Client: A serine in a loop of my target is hemmed in by the strand and loop of a 67-residue minibinder. The target is a tail protein from a viral metagenome.

Its sequence: MGAITWNLTDYEMVGSEWKVLGDCLKTVHLYGTFAGGTVVLQGSNEDTPTNWVTLKNYNETGISFNTAALETIAENPKYIRPALSGGAPTTDVTVVISFRHDYK

The starting binder: LSEEVTEEERERMQNELEEVLKQPVELELEGDTVTITFRSPSANTPATLTFDSWEDLEQFVEEYARD

Predicted complex (target, then binder):
């Protein structure tokens, strides 16, 4: 069992990318002060990730929130990062992905 | 993690994590909990990776390395 946490503040910010093992069950929990900001959860399968896309939940809806949420992550990309845009100086959002080692 | 992980084990694991993640990391043990902090050069904020035990961290690194 493990978790990864980022703190996103200010007008815009991206978190350090997390290189994921593909056999994890994952949920993301976003909370804090959004102050008009939007946080998306992005993924990439590139070895050096430069092209990022918004990941989806199990309902095929993009993981994008401007208020607190707890959400499923349907995809297992090579890399995951959160990205904040449209924020303000008071924006302070915590993003936690809880993951379970699925070991074979 | 009984009492403590040895200094040599800690250094070895830190070197392995830095190789896997391709960047410096800070490794910290508090009781059974292992905390790894890292920041990508292209990112504005660090990420904090937490495992429930040293064994969970070892499994993560071993599976990732794929000997």
């Amino acid at each position: 069992m493990g978790a990864i946490t980022w703190n996103l503040t200010d007008y815009e910010m991206v978190g350090s990318e997390w290189k994921v093992l593909g056999d994890c069950l994952k949920t993301v929990h976003l909370y804090g002060t959004f102050a008009g900001g939007t946080v998306v959860l992005q993924g990439s399968n590139e070895d050096t990730p430069t092209n990022w896309v918004t990941l989806k939940n199990y309902n095929e809806t993009g993981i994008s929130f401007n208020t607190a949420a707890l959400e499923t992550i349907a995809e297992n990309p090579k890399y995951i990062r959160p990205a904040l845009s449209g924020g303000a100086p008071t924006t302070d959002v915590t993003v936690v992905i809880s993951f379970r080692h699925d070991y074979k | 993690l009984s009492e403590e992980v040895t200094e040599e084990e800690r250094e070895r694991m830190q070197n392995e994590l830095e190789e896997v993640l391709k960047q410096p990391v800070e490794l910290e043990l508090e009781g059974d909990t292992v905390t790894i902090t890292f920041r990508s050069p292209s990112a504005n904020t660090p990420a904090t990776l937490t495992f429930d035990s040293w064994e969970d961290l070892e499994q993560f690194v071993e599976e990732y390395a794929r000997d």

How do they fit together?

Consultant: The structures here are computer models, and each binding outcome is a prediction drawn from them, not a measurement. That serine is the target's Ser16, which meets binder Phe38, Ser40, Ala43 and Thr45. The binder's third strand pairs with the target's Ala3 and Thr5, and its second helix lies against the target's Lys19 and Leu21. Each round mutates the binder and is compared with the template, the best design so far.

Client: What does Ser42Tyr/Tyr64Gln do?

Consultant: It performs about level in silico, so the template stands. Gln64 still rests on the target's Leu21 but gives up the tyrosine's packing and hydrogen bond with Lys19. Loop position 42 only grazes the target either way.

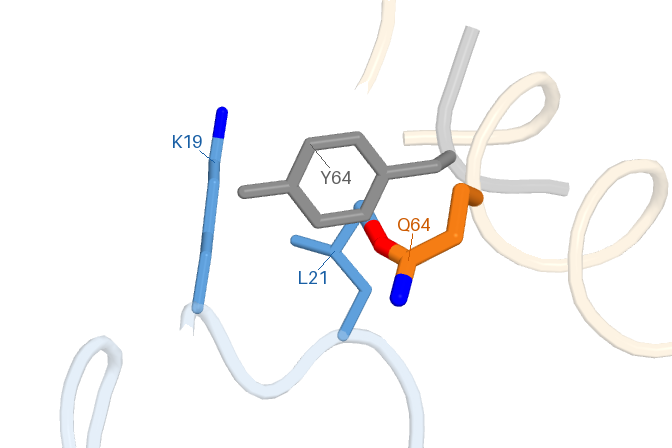
Tyr64Gln beside target Lys19 and Leu21, with the old side chain gray, the new one orange and the target's residues blue. The close-ups each come from a single predicted structure, whose polar contacts are dashed; only those that persist from model to model count as bonds in the text.

Client: And Ala47Leu/Leu49Val, in the third strand?

Consultant: That is expected to be a far weaker binder, and is dropped. In the template, Ala47 fits against the target's Ile4 and Trp6, and Leu49 against Ile4 and Phe99. The mutant has no reliable modelled placement. Crowding at 47 or a gap at 49 could be responsible.

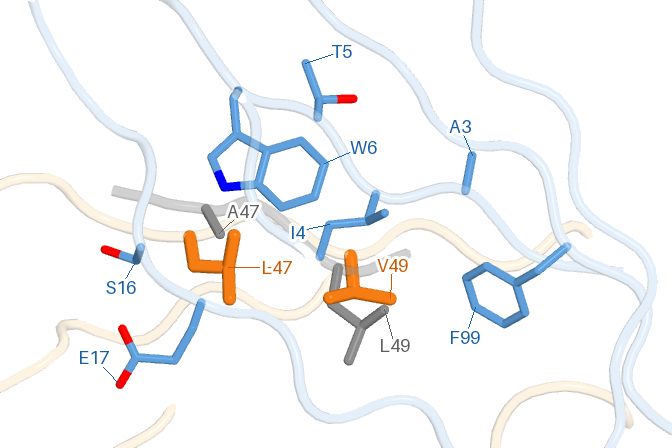
Ala47Leu/Leu49Val near target Ile4, Trp6 and Phe99.

Client: How about Phe38Trp/Ala47Val?

Consultant: It underperforms in silico and is set aside. Trp38, in the second strand, keeps the target's Ile4 but trades Ser16 for Trp18, while Val47 adds Ser16 to its contacts. Both side chains grow beside Ile4, so they may compete for space.

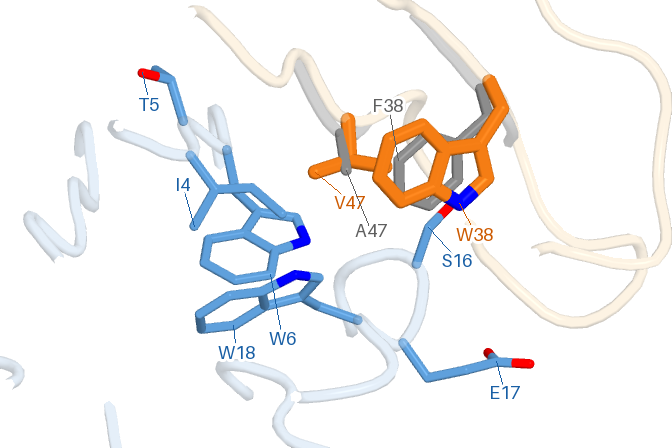
Phe38Trp/Ala47Val with target Ile4, Trp6, Ser16 and Trp18.

Client: Phe60Tyr, in the second helix?

Consultant: This one is expected to be a stronger binder and becomes the template. The phenylalanine only brushes the target's Leu21 and His101. Tyrosine packs against Leu21 and Phe99 and hydrogen-bonds to Trp18. The added hydroxyl probably gives the ring a polar anchor beside a greasy patch.

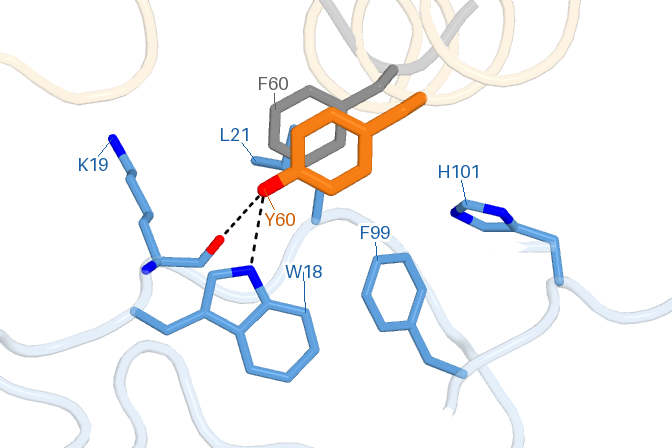
Phe60Tyr among target Trp18, Leu21 and Phe99.

Client: What happens with Ser40Ala/Ala43Leu?

Consultant: It underperforms badly in silico, and neither mutation stays. Ser40 hydrogen-bonds to the target's Ser16 and Glu17, and Ala43 nestles against Gly15 and Ser16. Neither replacement holds a lasting contact, and binder Phe38 loses Ser16 too. The missing hydroxyl, the added bulk or both may unseat this loop.

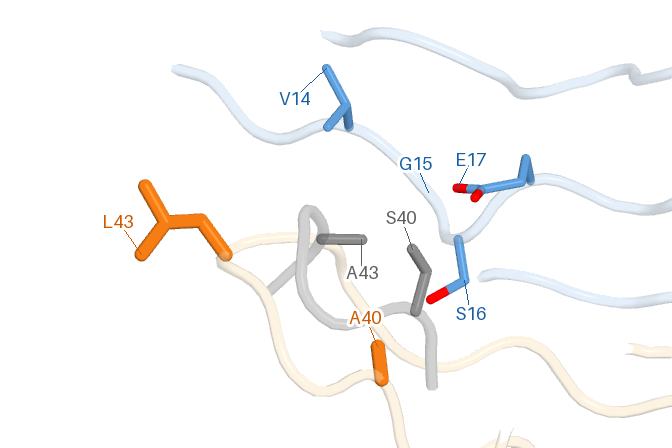
Ser40Ala/Ala43Leu by target Gly15, Ser16 and Glu17.

Client: In the same loop, Asn44Asp/Thr45Ala?

Consultant: The pair outperforms in silico and is carried forward. Where Asn44 only skims the target's Val14 in the template, Asp44 packs on Met13 and Val14 and bonds to the Val14 backbone. Ala45 loses the threonine's bond to the target's Asn7 but adds a backbone bond with Val14. The two loops seem to lie closer, though neither mutation can take the credit alone.

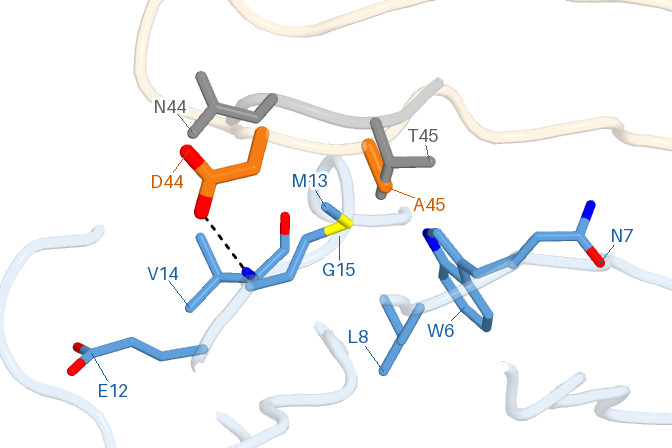
Asn44Asp/Thr45Ala along target Asn7, Met13 and Val14.

Client: What of Leu21Met/Ala47Arg?

Consultant: A weaker binder is expected, so the template is unchanged. Binder position 21, in the first helix, goes from a faint contact to none. Arg47 reaches the target's Trp18 and bonds to Ser16, but binder Phe38 and Ser40 lose Ser16, and Asp44 ends up near the like-charged target Glu17. The long side chain appears to displace its neighbours.

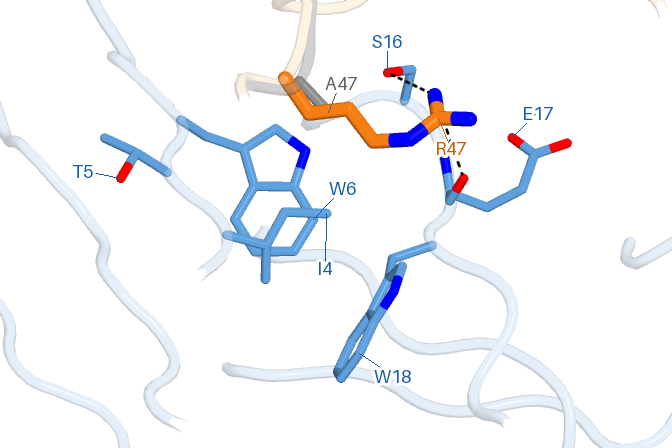
Ala47Arg with target Ile4, Trp6, Ser16 and Trp18.

Client: Then Phe38His/Asp44Gln?

Consultant: In silico it underperforms, and it is discarded. The smaller, more polar His38 no longer packs on the target's Ile4 and Ser16. Gln44 preserves the bonds to the target's Val14 but not the packing there. Binder Ala43 picks up Val14 and Gly15, apparently too little to compensate.

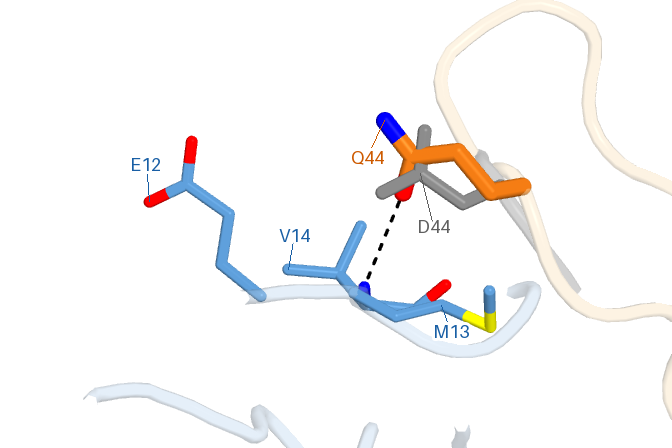
Asp44Gln next to target Met13 and Val14.

Client: Asp67Gln, at the binder's tip?

Consultant: Predicted binding is about the same, so it isn't adopted. The aspartate has no stable partner, and glutamine merely brushes the target from Lys19 to Gly22.

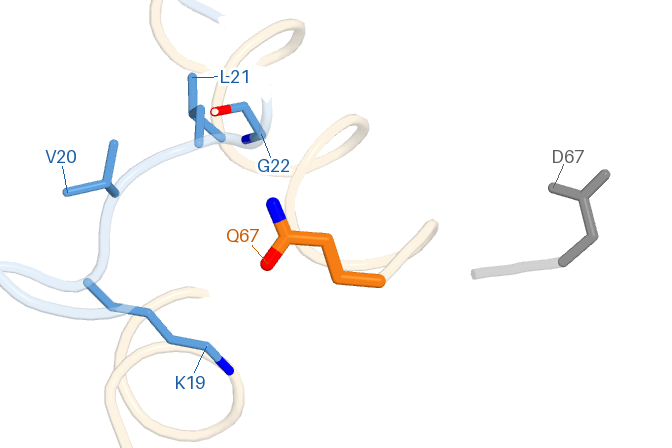
Asp67Gln near target Lys19 through Gly22, with the old binder laid onto the new pose.

Client: And Asp56Glu, in the second helix?

Consultant: It is expected to be neither stronger nor weaker, and the template holds. Both acids hydrogen-bond to the backbone of the target's Met1. The longer glutamate also packs on that residue, to no evident benefit.

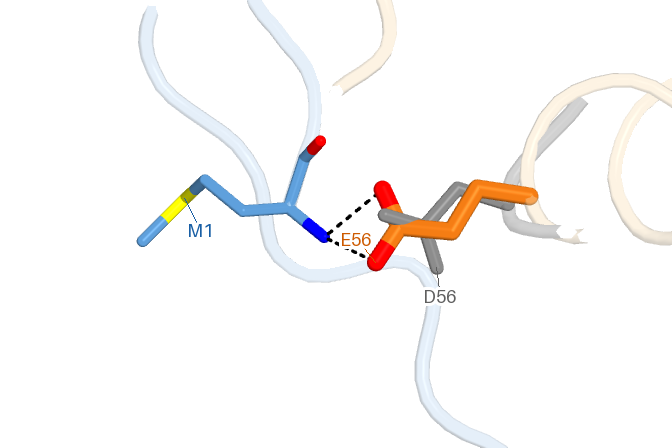
Asp56Glu beside target Met1.

Client: How does Lys22Arg/Glu63Ala/Tyr64Leu fare?

Consultant: It outperforms the template in silico and replaces it. The contacts don't show why. Binder loop position 22 still has no steady partner, 63 still rests on the target's Leu21, and 64 on Lys19 and Leu21.

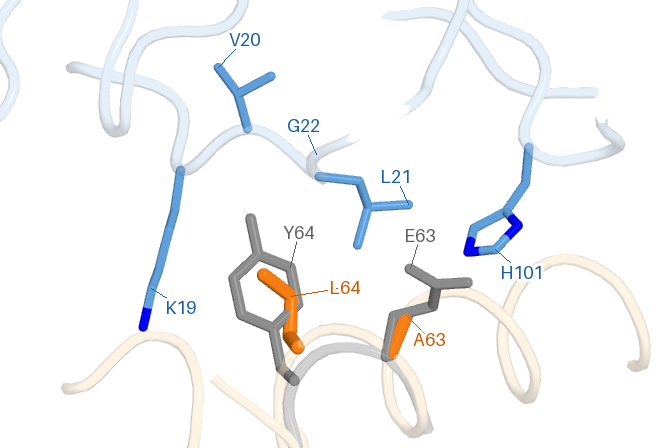
Glu63Ala/Tyr64Leu by target Lys19 and Leu21.

Client: What about Phe38Met/Ala43Asp?

Consultant: Expect a weaker binder; both mutations are left behind. Met38 hardly reaches the target's Ile4, Asp43 loses the alanine's contact with Ser16, and binder Ser40 lets go of Ser16 and Glu17. An extra acid may be unwelcome near the target's Glu17, and flexible methionine may fill the ring's space poorly.

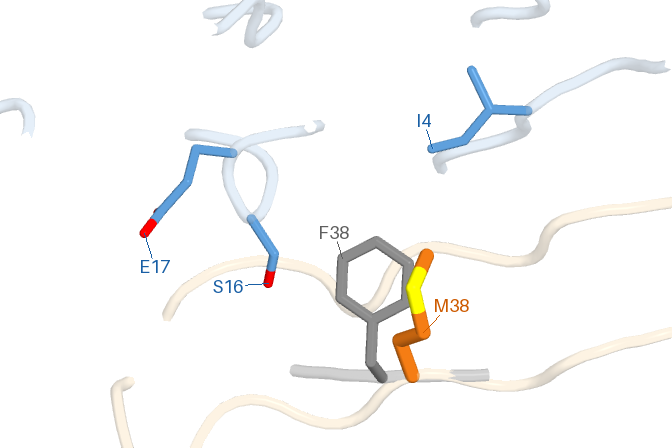
Phe38Met near target Ile4, Ser16 and Glu17.

Client: Phe38Tyr/Ser40Thr/Gln59Gly?

Consultant: The result in silico is roughly a tie, leaving the template in place. Tyr38 exchanges packing on the target's Ile4 for a bond to the Glu17 backbone. Thr40 retains a hydroxyl and the serine's bonds. Binder position 59 stays marginal, though glycine tends to destabilize helices and could mask a gain.

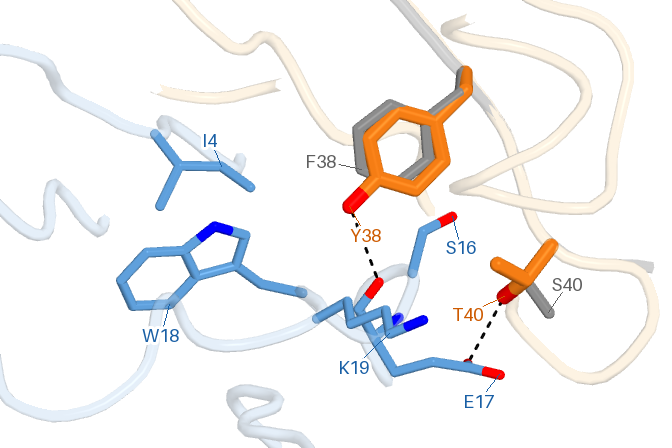
Phe38Tyr/Ser40Thr with target Ile4, Ser16 and Glu17.

Client: And Ser42Thr/Ala45Asn/Leu49Gln?

Consultant: It is expected to be a much weaker binder and is rejected. No trustworthy complex emerges, so the cause is uncertain. Gln49 puts a polar amide where leucine meets the target's Phe99, and Asn45 adds bulk where alanine lies close against Met13. Binder position 42 has little contact to lose.

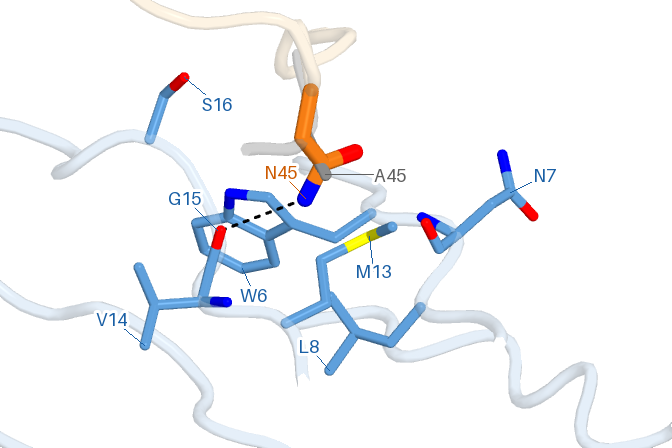
Ala45Asn near target Met13, Val14 and Ser16.

Client: What comes of Phe38Tyr/Asp67Gln?

Consultant: Together they outperform in silico and make a new template. Tyr38 again leaves the target's Ile4, keeps Ser16 and bonds to the Glu17 backbone. Gln67, replacing an unengaged aspartate, now bonds to the backbone of the target's Val20 and Gly22. Elsewhere, binder Arg22 gains a bond to the target's Tyr79. Each mutation has appeared in a level round, so the benefit may depend on its surroundings.

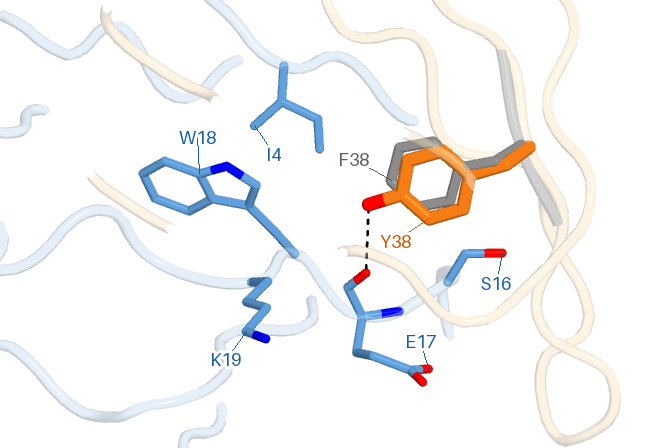
Phe38Tyr beside target Ile4, Ser16 and Glu17.

Client: How about Asp56Tyr/Leu64Tyr?

Consultant: A stronger binder is expected, and both are kept. Asp56 only bonds to the target's Met1, whereas Tyr56 spreads over Met1, Phe99, His101 and Tyr103 and hydrogen-bonds to His101. Binder Asp52 takes over the Met1 backbone, though Tyr60 loses its bond to the target's Trp18 and Arg22 its bond to Tyr79. Tyr64 touches the same residues as leucine, so the new ring at 56 is the likelier cause, though it isn't tested alone.

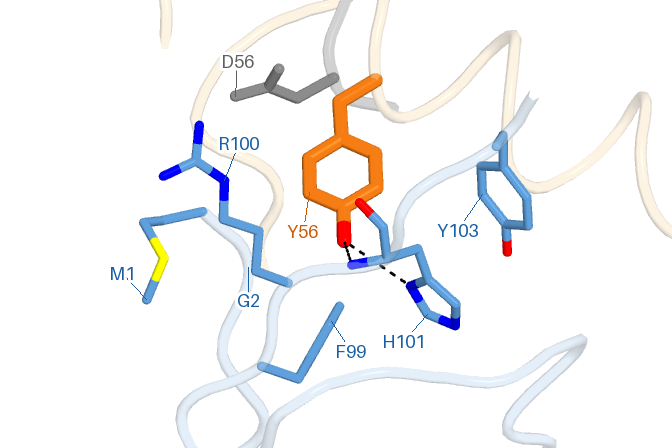
Asp56Tyr among target Met1, Phe99, His101 and Tyr103.

Client: Which design is best overall?

Consultant: That one, which has a confidently modelled interface and is expected to be a far stronger binder than the start. It carries Lys22Arg/Phe38Tyr/Asn44Asp/Thr45Ala/Asp56Tyr/Phe60Tyr/Glu63Ala/Asp67Gln, with position 64 back to tyrosine.

Its sequence: LSEEVTEEERERMQNELEEVLRQPVELELEGDTVTITYRSPSADAPATLTFDSWEYLEQYVEAYARQ

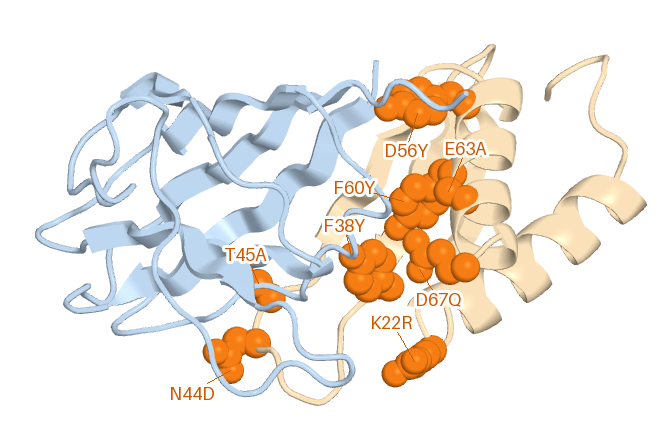
The whole final complex, with the target pale blue, the binder pale orange and side chains that differ from the start as orange spheres.

Client: So what does this target want from a binder?

Consultant: The predictions favor a strand paired with the target's Ala3 and Thr5, carrying a small alanine at binder position 47 and a hydrophobic leucine at 49. Against the target's loop from Met13 to Glu17, they favor phenylalanine or tyrosine at 38, a hydroxyl at 40, alanines at 43 and 45, and aspartate at 44. On the helix, they favor tyrosines at 56 and 60, which combine packing with hydrogen bonds, and leucine or tyrosine at 64 over the target's Lys19 and Leu21.

They disfavor larger residues at binder positions 43 and 47, smaller or polar ones at 49, and tryptophan, histidine or methionine at 38, though each of those warnings comes from mutations made in combination.